Student: The target is a DinB-like domain-containing protein from Flavobacteriaceae.

Target sequence: MTVQDIQPDEYNPYYKTYIDKVGDGDLLELLYKRQEITTKFFKSLDESKYLYRYADGKWTPLEILQHIIDTERIFYYRALRFARMDATPLIGFEHNDYINPSRANNKSMPQIIKEYDVERQHSLVLFQSLEEDVFSFKGTANGSAMTARAIAAIMIGHEKHHIEVIKERYL

Starting minibinder: QRFDFESMTDAEQIAMEDAFLRVLQRELDDDDYDNLANGHSVGGLTPAAALAVSFVDQYERHNQERSAREARR

Predicted complex (target, then binder):
């Protein structure tokens, strides 16, 4: 399955900006291949950047990676429920409220990269267990329809987006 | 502000959505954009960003109504 299979009614329109970053190829293959790309990027950051904020109130690169991990954990949970045809409307979450309690700035880069690696493998095992028709089951998140295949695409595009921001604003 | 989607082609609707999403990506911080995508309010919007949110929200409703009509056929 590819990003071209995903219909506009499978995701909240604000996620279109992430989905548009996915590119060509099989979604699960792309999600798998990105693990090395993302870890290499964060490993390549100079240590002087780990706690850098380009302006007051902005996240550090450690906090950004933690945000990527926490978002993947929430989206994994949504993907599971939608794949099981659970029609319960799921609520949203405040990303800003997670950053301070996460204490991401107290983690070493190797520690947080290991956390990212484990979560990506956890996500891949779930997606690889699903038959293709299940990926198009619509659930509801924050009042909008959402599917497991849209989630896979959003995971890819969301981390691409944040890496682009680090390259543009932090380096 | 109200948008008249019935007067627009599909290509025009998509182009307008893309333009407004680009405004939001440019003007909002990363966390504010992610919060919009998760259905939480964002304060301090510029008039351009507020218009963009208005369009995107209205366009989603339009598409939901169109999708529901097609599913009944």
């Amino acid at each position: 399955m590819t990003v071209q299979d995903i219909q506009p009614d499978e995701y909240n329109p604000y996620y279109k900006t992430y989905i548009d970053k996915v590119g060509d190829g099989d979604l699960l293959e792309l999600l798998y291949k990105r693990q090395e790309i993302t870890t290499k990027f964060f490993k390549s950051l100079d240590e002087s950047k780990y706690l850098y904020r380009y302006a007051d109130g902005k996240w550090t690169p450690l906090e950004i990676l933690q945000h990527i991990i926490d978002t993947e954990r929430i989206f994994y949970y949504r993907a599971l429920r939608f794949a099981r045809m659970d029609a319960t409307p799921l609520i949203g979450f405040e990303h800003n409220d997670y950053i301070n309690p996460s204490r991401a700035n107290n983690k070493s880069m190797p520690q947080i990269i290991k956390e990212y690696d484990v979560e990506r493998q956890h996500s891949l095992v779930l997606f690889q267990s699903l038959e293709e028709d299940v990926f198009s089951f619509k659930g509801t998140a924050n009042g909008s329809a959402m599917t497991a295949r849209a989630i896979a695409a959003i995971m890819i595009g969301h981390e691409k987006h944040h890496i682009e921001v680090i390259k543009e604003r932090y380096l | 502000q109200r948008f008249d989607f019935e007067s627009m082609t599909d290509a025009e609707q998509i182009a307008m959505e893309d333009a407004f999403l680009r405004v939001l990506q440019r003007e909002l911080d990363d966390d504010d954009y992610d919060n919009l995508a998760n259905g939480h309010s964002v304060g301090g919007l510029t008039p351009a960003a507020a218009l963009a949110v208005s369009f995107v929200d209205q366009y989603e409703r339009h598409n939901q109504e169109r999708s529901a009509r097609e599913a009944r056929r």

Every structure and binding effect we discuss is a computational prediction, not a measurement.

The first trial is E60N. The binder's E60, in helix 3, rests against the target's P13 and hydrogen-bonds to S144. Is binding tighter or looser afterward?

Tutor: Far looser, by prediction. The variant cannot be placed reliably on the target, so its contacts are unknown. Asparagine is shorter and lacks the negative charge, and this trial alone cannot say which difference matters.

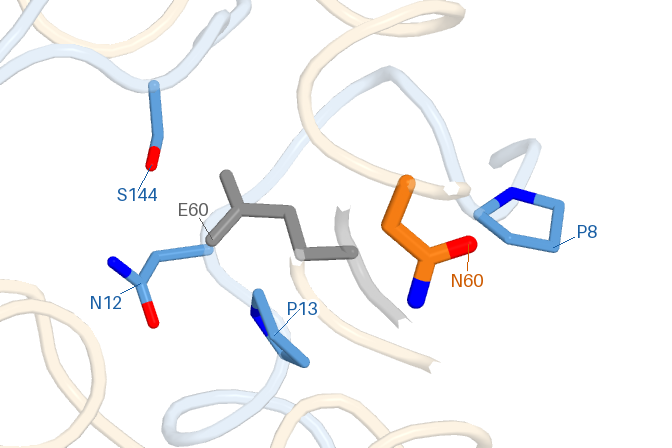
E60N, with the variant laid onto the earlier design's pose, shows the old side chain in gray, the new in orange, and target residues P8, N12, P13 and S144 in blue. Only one of the repeated predictions is pictured each time, with dashes for its possible hydrogen bonds; the text goes by what most predictions agree on, which may be fewer bonds.

Student: The binder's loop residue H40 touches the target's F93 and E94 and hydrogen-bonds to the F93 backbone. Does H40Y retain, exceed or fall short of the starting design's binding?

Tutor: It roughly retains it in the model, so H40 stays. Tyrosine gives up the hydrogen bond but lies along the target's G92, F93 and E94. The broader contact may offset the loss.

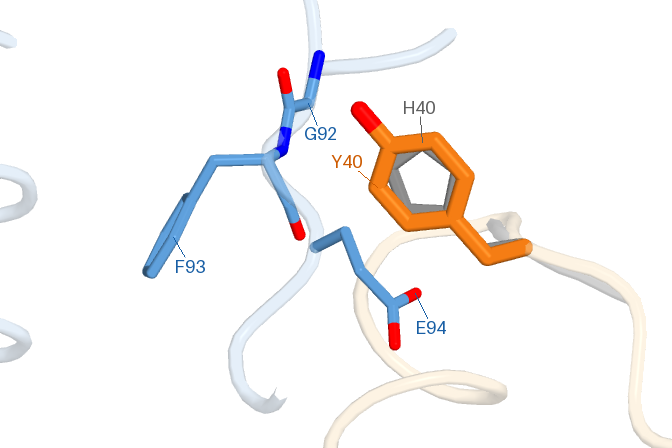
H40Y beside target residues G92, F93 and E94.

Student: L36, in binder helix 2, leans on the target's Y14. I'm tempted to drop L36Y from the panel. Would I miss a better binder?

Tutor: No, drop it; predicted binding declines sharply. No dependable bound arrangement emerges. Perhaps the space beside Y14 suits a leucine but cannot take a larger, rigid ring.

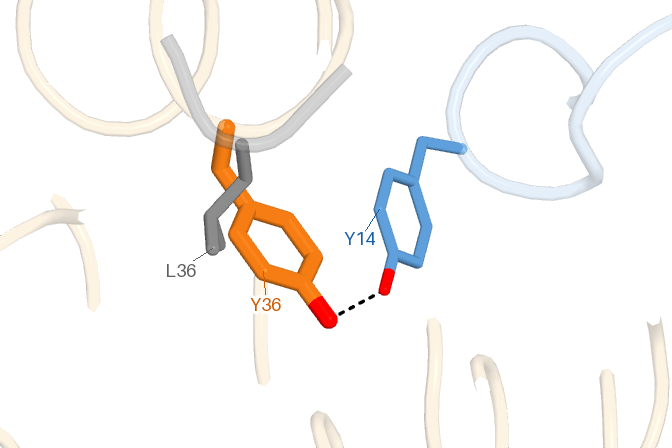
L36Y beside target residue Y14.

Student: D31, also in binder helix 2, touches the target's W59. If D31Q were built, would it beat the starting design?

Tutor: Most likely, yes. It is predicted to bind better and becomes the best design so far. Q31 contacts the target's K58 and W59 and hydrogen-bonds to the backbone of G57 and W59, while its own backbone bonds to H95. The longer amide can donate hydrogen bonds, as a charged aspartate cannot, which probably suits this loop. Nearby contacts shift too, with binder D30 losing its bond to target H161.

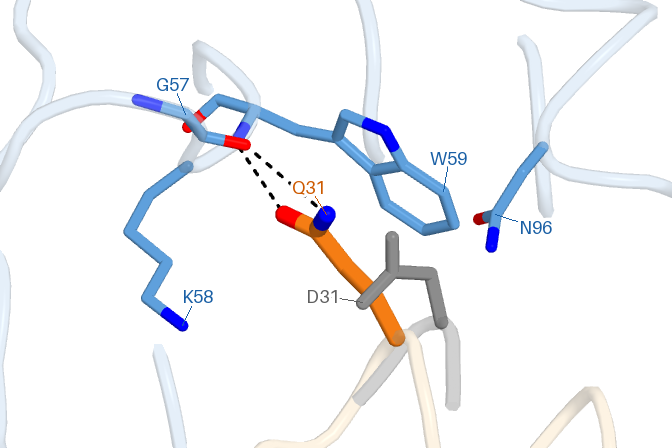
D31Q among target residues G57, K58, W59 and N96.

Student: On the same binder helix, D34 hydrogen-bonds to the target's Y18, H67, H158 and H162 and touches H95. What consequence does D34E have for binding?

Tutor: Computed binding becomes stronger, and the substitution is carried forward. E34 loses the bond to Y18 but keeps those to the histidines, and now nestles against H67 and H158 as well as H95. The extra methylene plausibly seats the same charge more snugly in the histidine cluster.

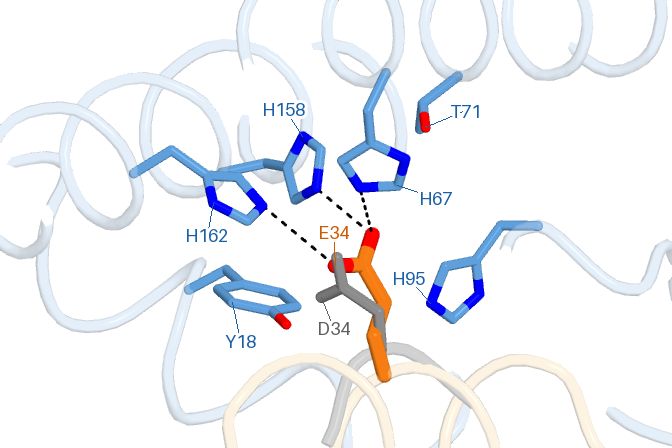
D34E among target residues Y18, H67, T71, H95, H158 and H162.

Student: D57, in binder helix 3, hydrogen-bonds to the target's Y14. Tighter or looser after D57K?

Tutor: Far tighter, the prediction says, so it is kept. K57 makes no lasting contact with the target, though farther along the helix N63 now meets the target's D9, and Q64 hydrogen-bonds to K138 and the D9 backbone. The lysine's own contacts don't explain the gain. Removing an aspartate that is costly to bury, or changing the local charge, may let the helix settle better.

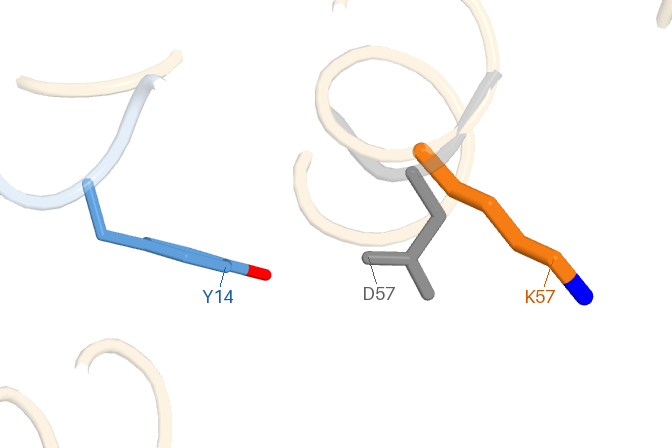
D57K with target residue Y14.

Student: Back to the binder's E60, against the target's P13 and S144. Does E60Q retain, exceed or fall short of the binding of the best design so far?

Tutor: It falls far short in the model. Q60 still touches P13 and bonds to S144, but the binder's Q64 loses its hydrogen bonds, and its Y33 loses the bond to target T17. Glutamine has nearly the shape of glutamate, which suggests that the charge matters.

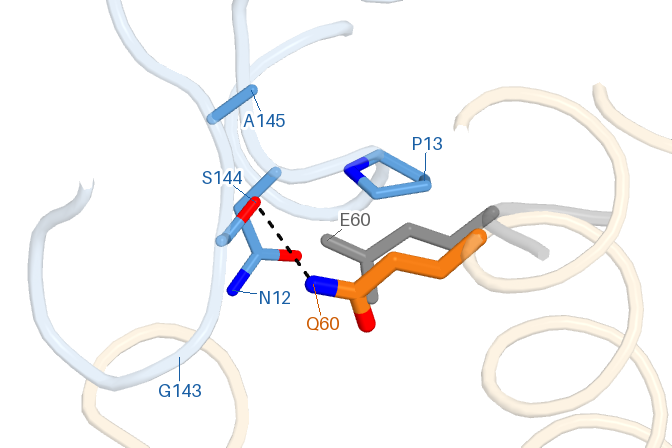
E60Q with target residues N12, P13, G143, S144 and A145.

Student: E60Y replaces that same glutamate beside P13 and S144. Would leaving it out mean missing a better binder?

Tutor: No, binding is expected to decline steeply. Y60 lies against the target's P13 and S144 and hydrogen-bonds to the A145 backbone, while binder A37 loses its backbone bond to target N12. The ring's added contacts apparently cannot stand in for the acid.

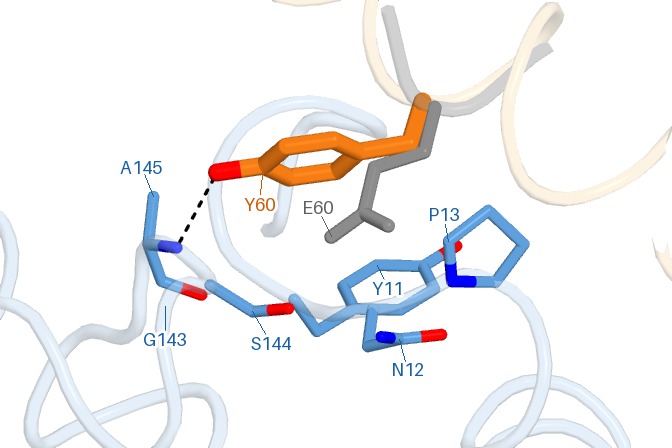
E60Y with target residues Y11, N12, P13, G143, S144 and A145.

Student: Y33, in binder helix 2, presses on the target's Y14 and T17, hydrogen-bonding to T17 and the Y14 backbone. Would a Y33E variant outdo the best design so far?

Tutor: Probably not; it is predicted to fall far short. The model finds no trustworthy way to seat it. Glutamate likely removes a broad aromatic surface and puts a charge where it would be partly shielded from water.

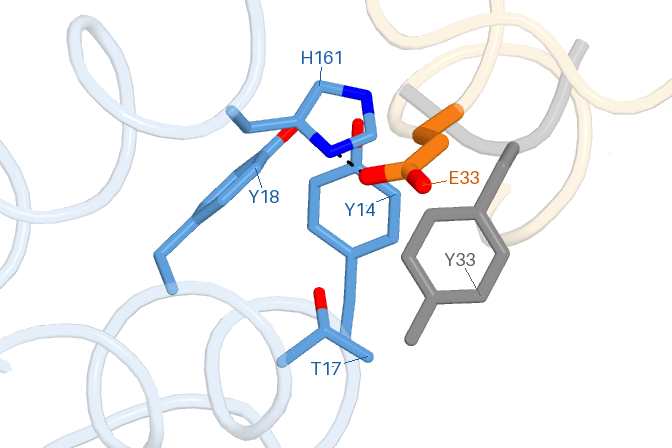
Y33E with target residues Y14, T17, Y18 and H161.

Student: L21, in binder helix 1, sits against the target's Y14, K16 and T17. What does L21F do to binding?

Tutor: Modelled binding becomes much weaker. F21 contacts P13 and Y14 instead, and the target's K16 loses both its contact with binder E17 and its salt bridge to binder D18. The bulkier ring seems to shift helix 1 off K16, so being hydrophobic is probably not enough without the right shape.

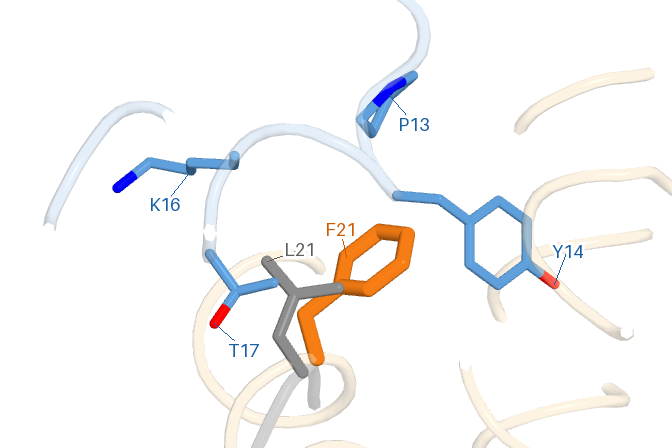
L21F beside target residues P13, Y14, K16 and T17.

Student: N63, in binder helix 3, lies against the target's P8 and D9. Does N63L make binding tighter or looser?

Tutor: Tighter, as computed, and it joins the best design so far. L63 touches the same residues, although binder Q64 loses its bond to target K138. Leucine is probably a better partner for the nonpolar proline ring, and it sheds water more cheaply than an amide does.

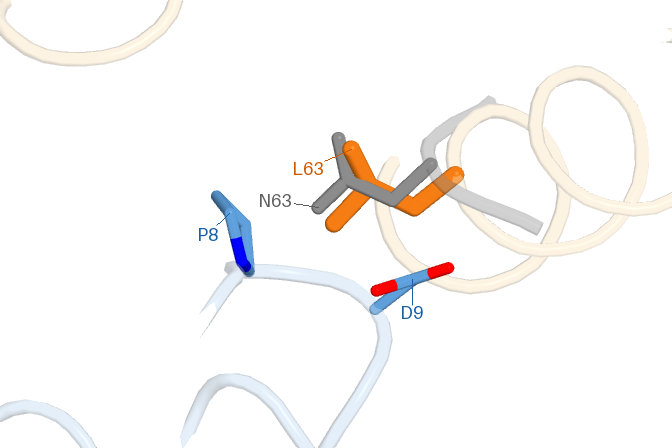
N63L beside target residues P8 and D9.

Student: Y59, on that binder helix too, only grazes the target's P13. Does Y59Q match, exceed or fall short of the best design so far?

Tutor: Its predicted binding falls far short. Q59 still just brushes P13, while binder L63 loses contact with target D9, and binder N35 its bond to target N96. The contacts at position 59 don't account for so large a drop. The ring might help hold the binder's own helices in place.

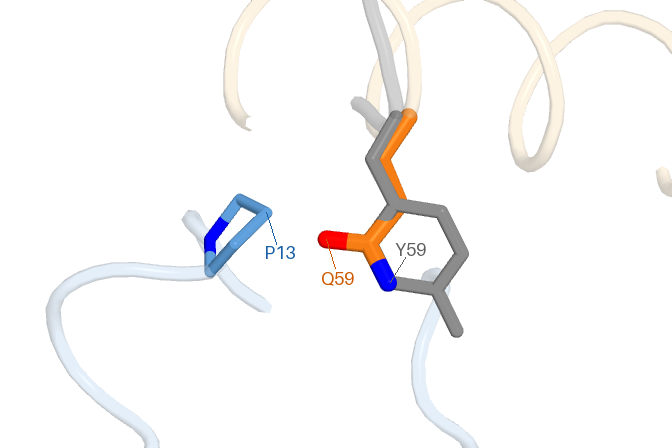
Y59Q with target residue P13.

Student: E60D shortens the binder's acid next to the target's P13 and S144. If I skip it, do I overlook a better binder?

Tutor: No, it is predicted to bind about the same, and E60 stays. D60 keeps the P13 contact and the S144 hydrogen bond. Since asparagine, glutamine and tyrosine all fare much worse, negative charge appears to matter more than length. No salt bridge shows up to explain that preference.

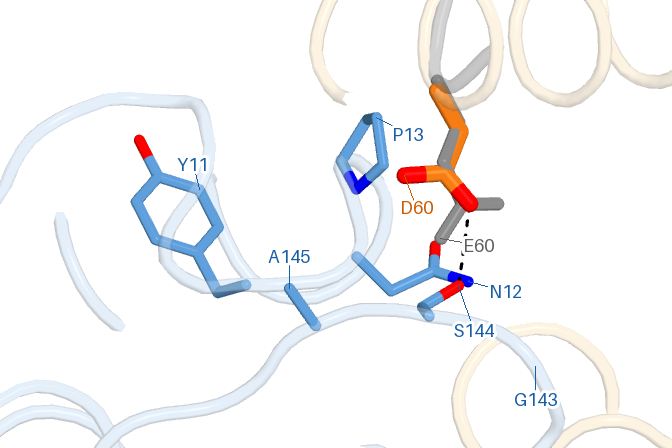
E60D with target residues Y11, N12, P13, G143, S144 and A145.

Student: E17, in binder helix 1, touches the target's K16, and N35, in helix 2, hydrogen-bonds to the target's H95 and N96. Assuming E17H/N35R were built, would it beat the best design so far?

Tutor: Most likely, yes. Predicted binding improves, and both substitutions are carried forward. H17 touches the target's P13 and K16 and hydrogen-bonds to the P13 backbone. R35 trades the asparagine's bonds for a salt bridge with the target's E94 and rests on N96. The new backbone bond or the charge pairing could be responsible, but neither substitution is tried alone, so neither gets the credit.

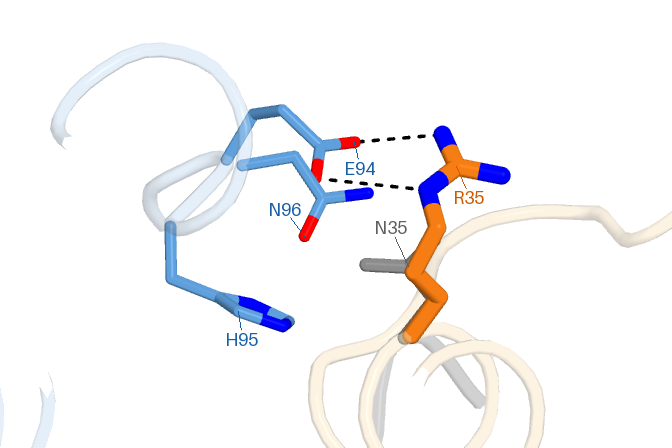
N35R beside target residues E94, H95 and N96.

Student: D18, in binder helix 1, forms a salt bridge with the target's K16 but also sits near its negatively charged D20. How does D18N affect binding?

Tutor: It is essentially unchanged in the prediction, so D18 remains. N18 hydrogen-bonds to K16. Giving up the attraction to K16 and relieving the repulsion from D20 may roughly cancel.

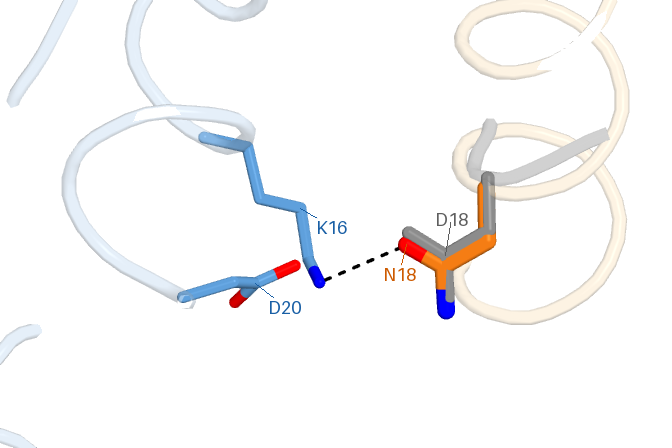
D18N beside target residues K16 and D20.

Student: The binder's Q31 contacts the target's K58 and W59 and bonds to the backbone of G57 and W59. Tighter or looser after Q31R?

Tutor: Neither, really, in the model, and Q31 is retained. R31 keeps the G57 bond and the W59 contact and reaches the target's N96, but loses the W59 bond and the K58 contact. Glutamine and arginine are both long hydrogen-bond donors, which may be why either serves here.

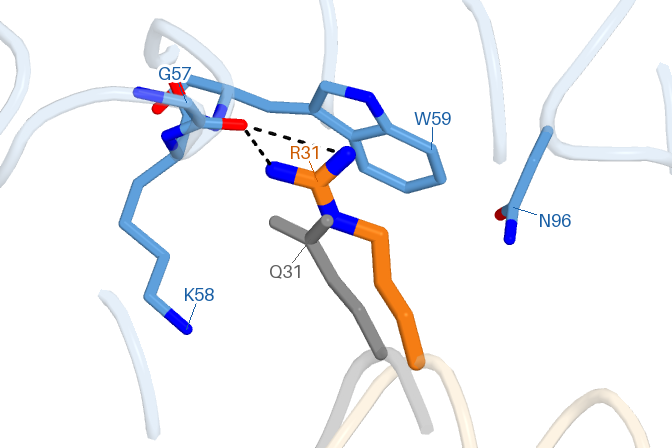
Q31R among target residues G57, K58, W59 and N96.

Student: Which design comes out best overall?

Tutor: The one carrying E17H/D31Q/D34E/N35R/D57K/N63L. It is predicted to bind far better than the start, and its interface is modelled with confidence.

Final sequence: QRFDFESMTDAEQIAMHDAFLRVLQRELDDQDYERLANGHSVGGLTPAAALAVSFVKQYERHLQERSAREARR

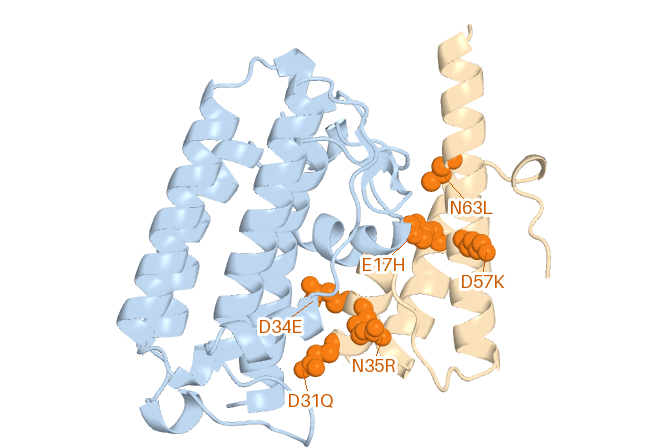
The whole final complex, with the target in pale blue, the binder in pale orange and the side chains that differ from the start as orange spheres.

Student: So what does this target want from a binder?

Tutor: The predictions favor a closely fitted, largely nonpolar surface around the target's P13, Y14 and T17, supplied by the binder's L21, L24, Y33, L36, V56 and Y59. Leucine suits 21 and 36, tyrosine suits 33 and 59, and another leucine at 63 covers the target's P8.

Among the binder's polar positions, they favor glutamate at 34 for the target's histidine cluster, a long hydrogen-bond donor at 31 for the loop around G57, and an acid of either length at 60. Lysine is much preferred to aspartate at 57, despite making no steady contact. H17 and R35 are favored as a pair, while 18 and 40 tolerate the alternatives tried.

They argue against aromatic bulk at 21 or 36, replacing the rings at 33 or 59 with flexible polar side chains, and removing the charge at 60, even when that residue's contacts appear to survive.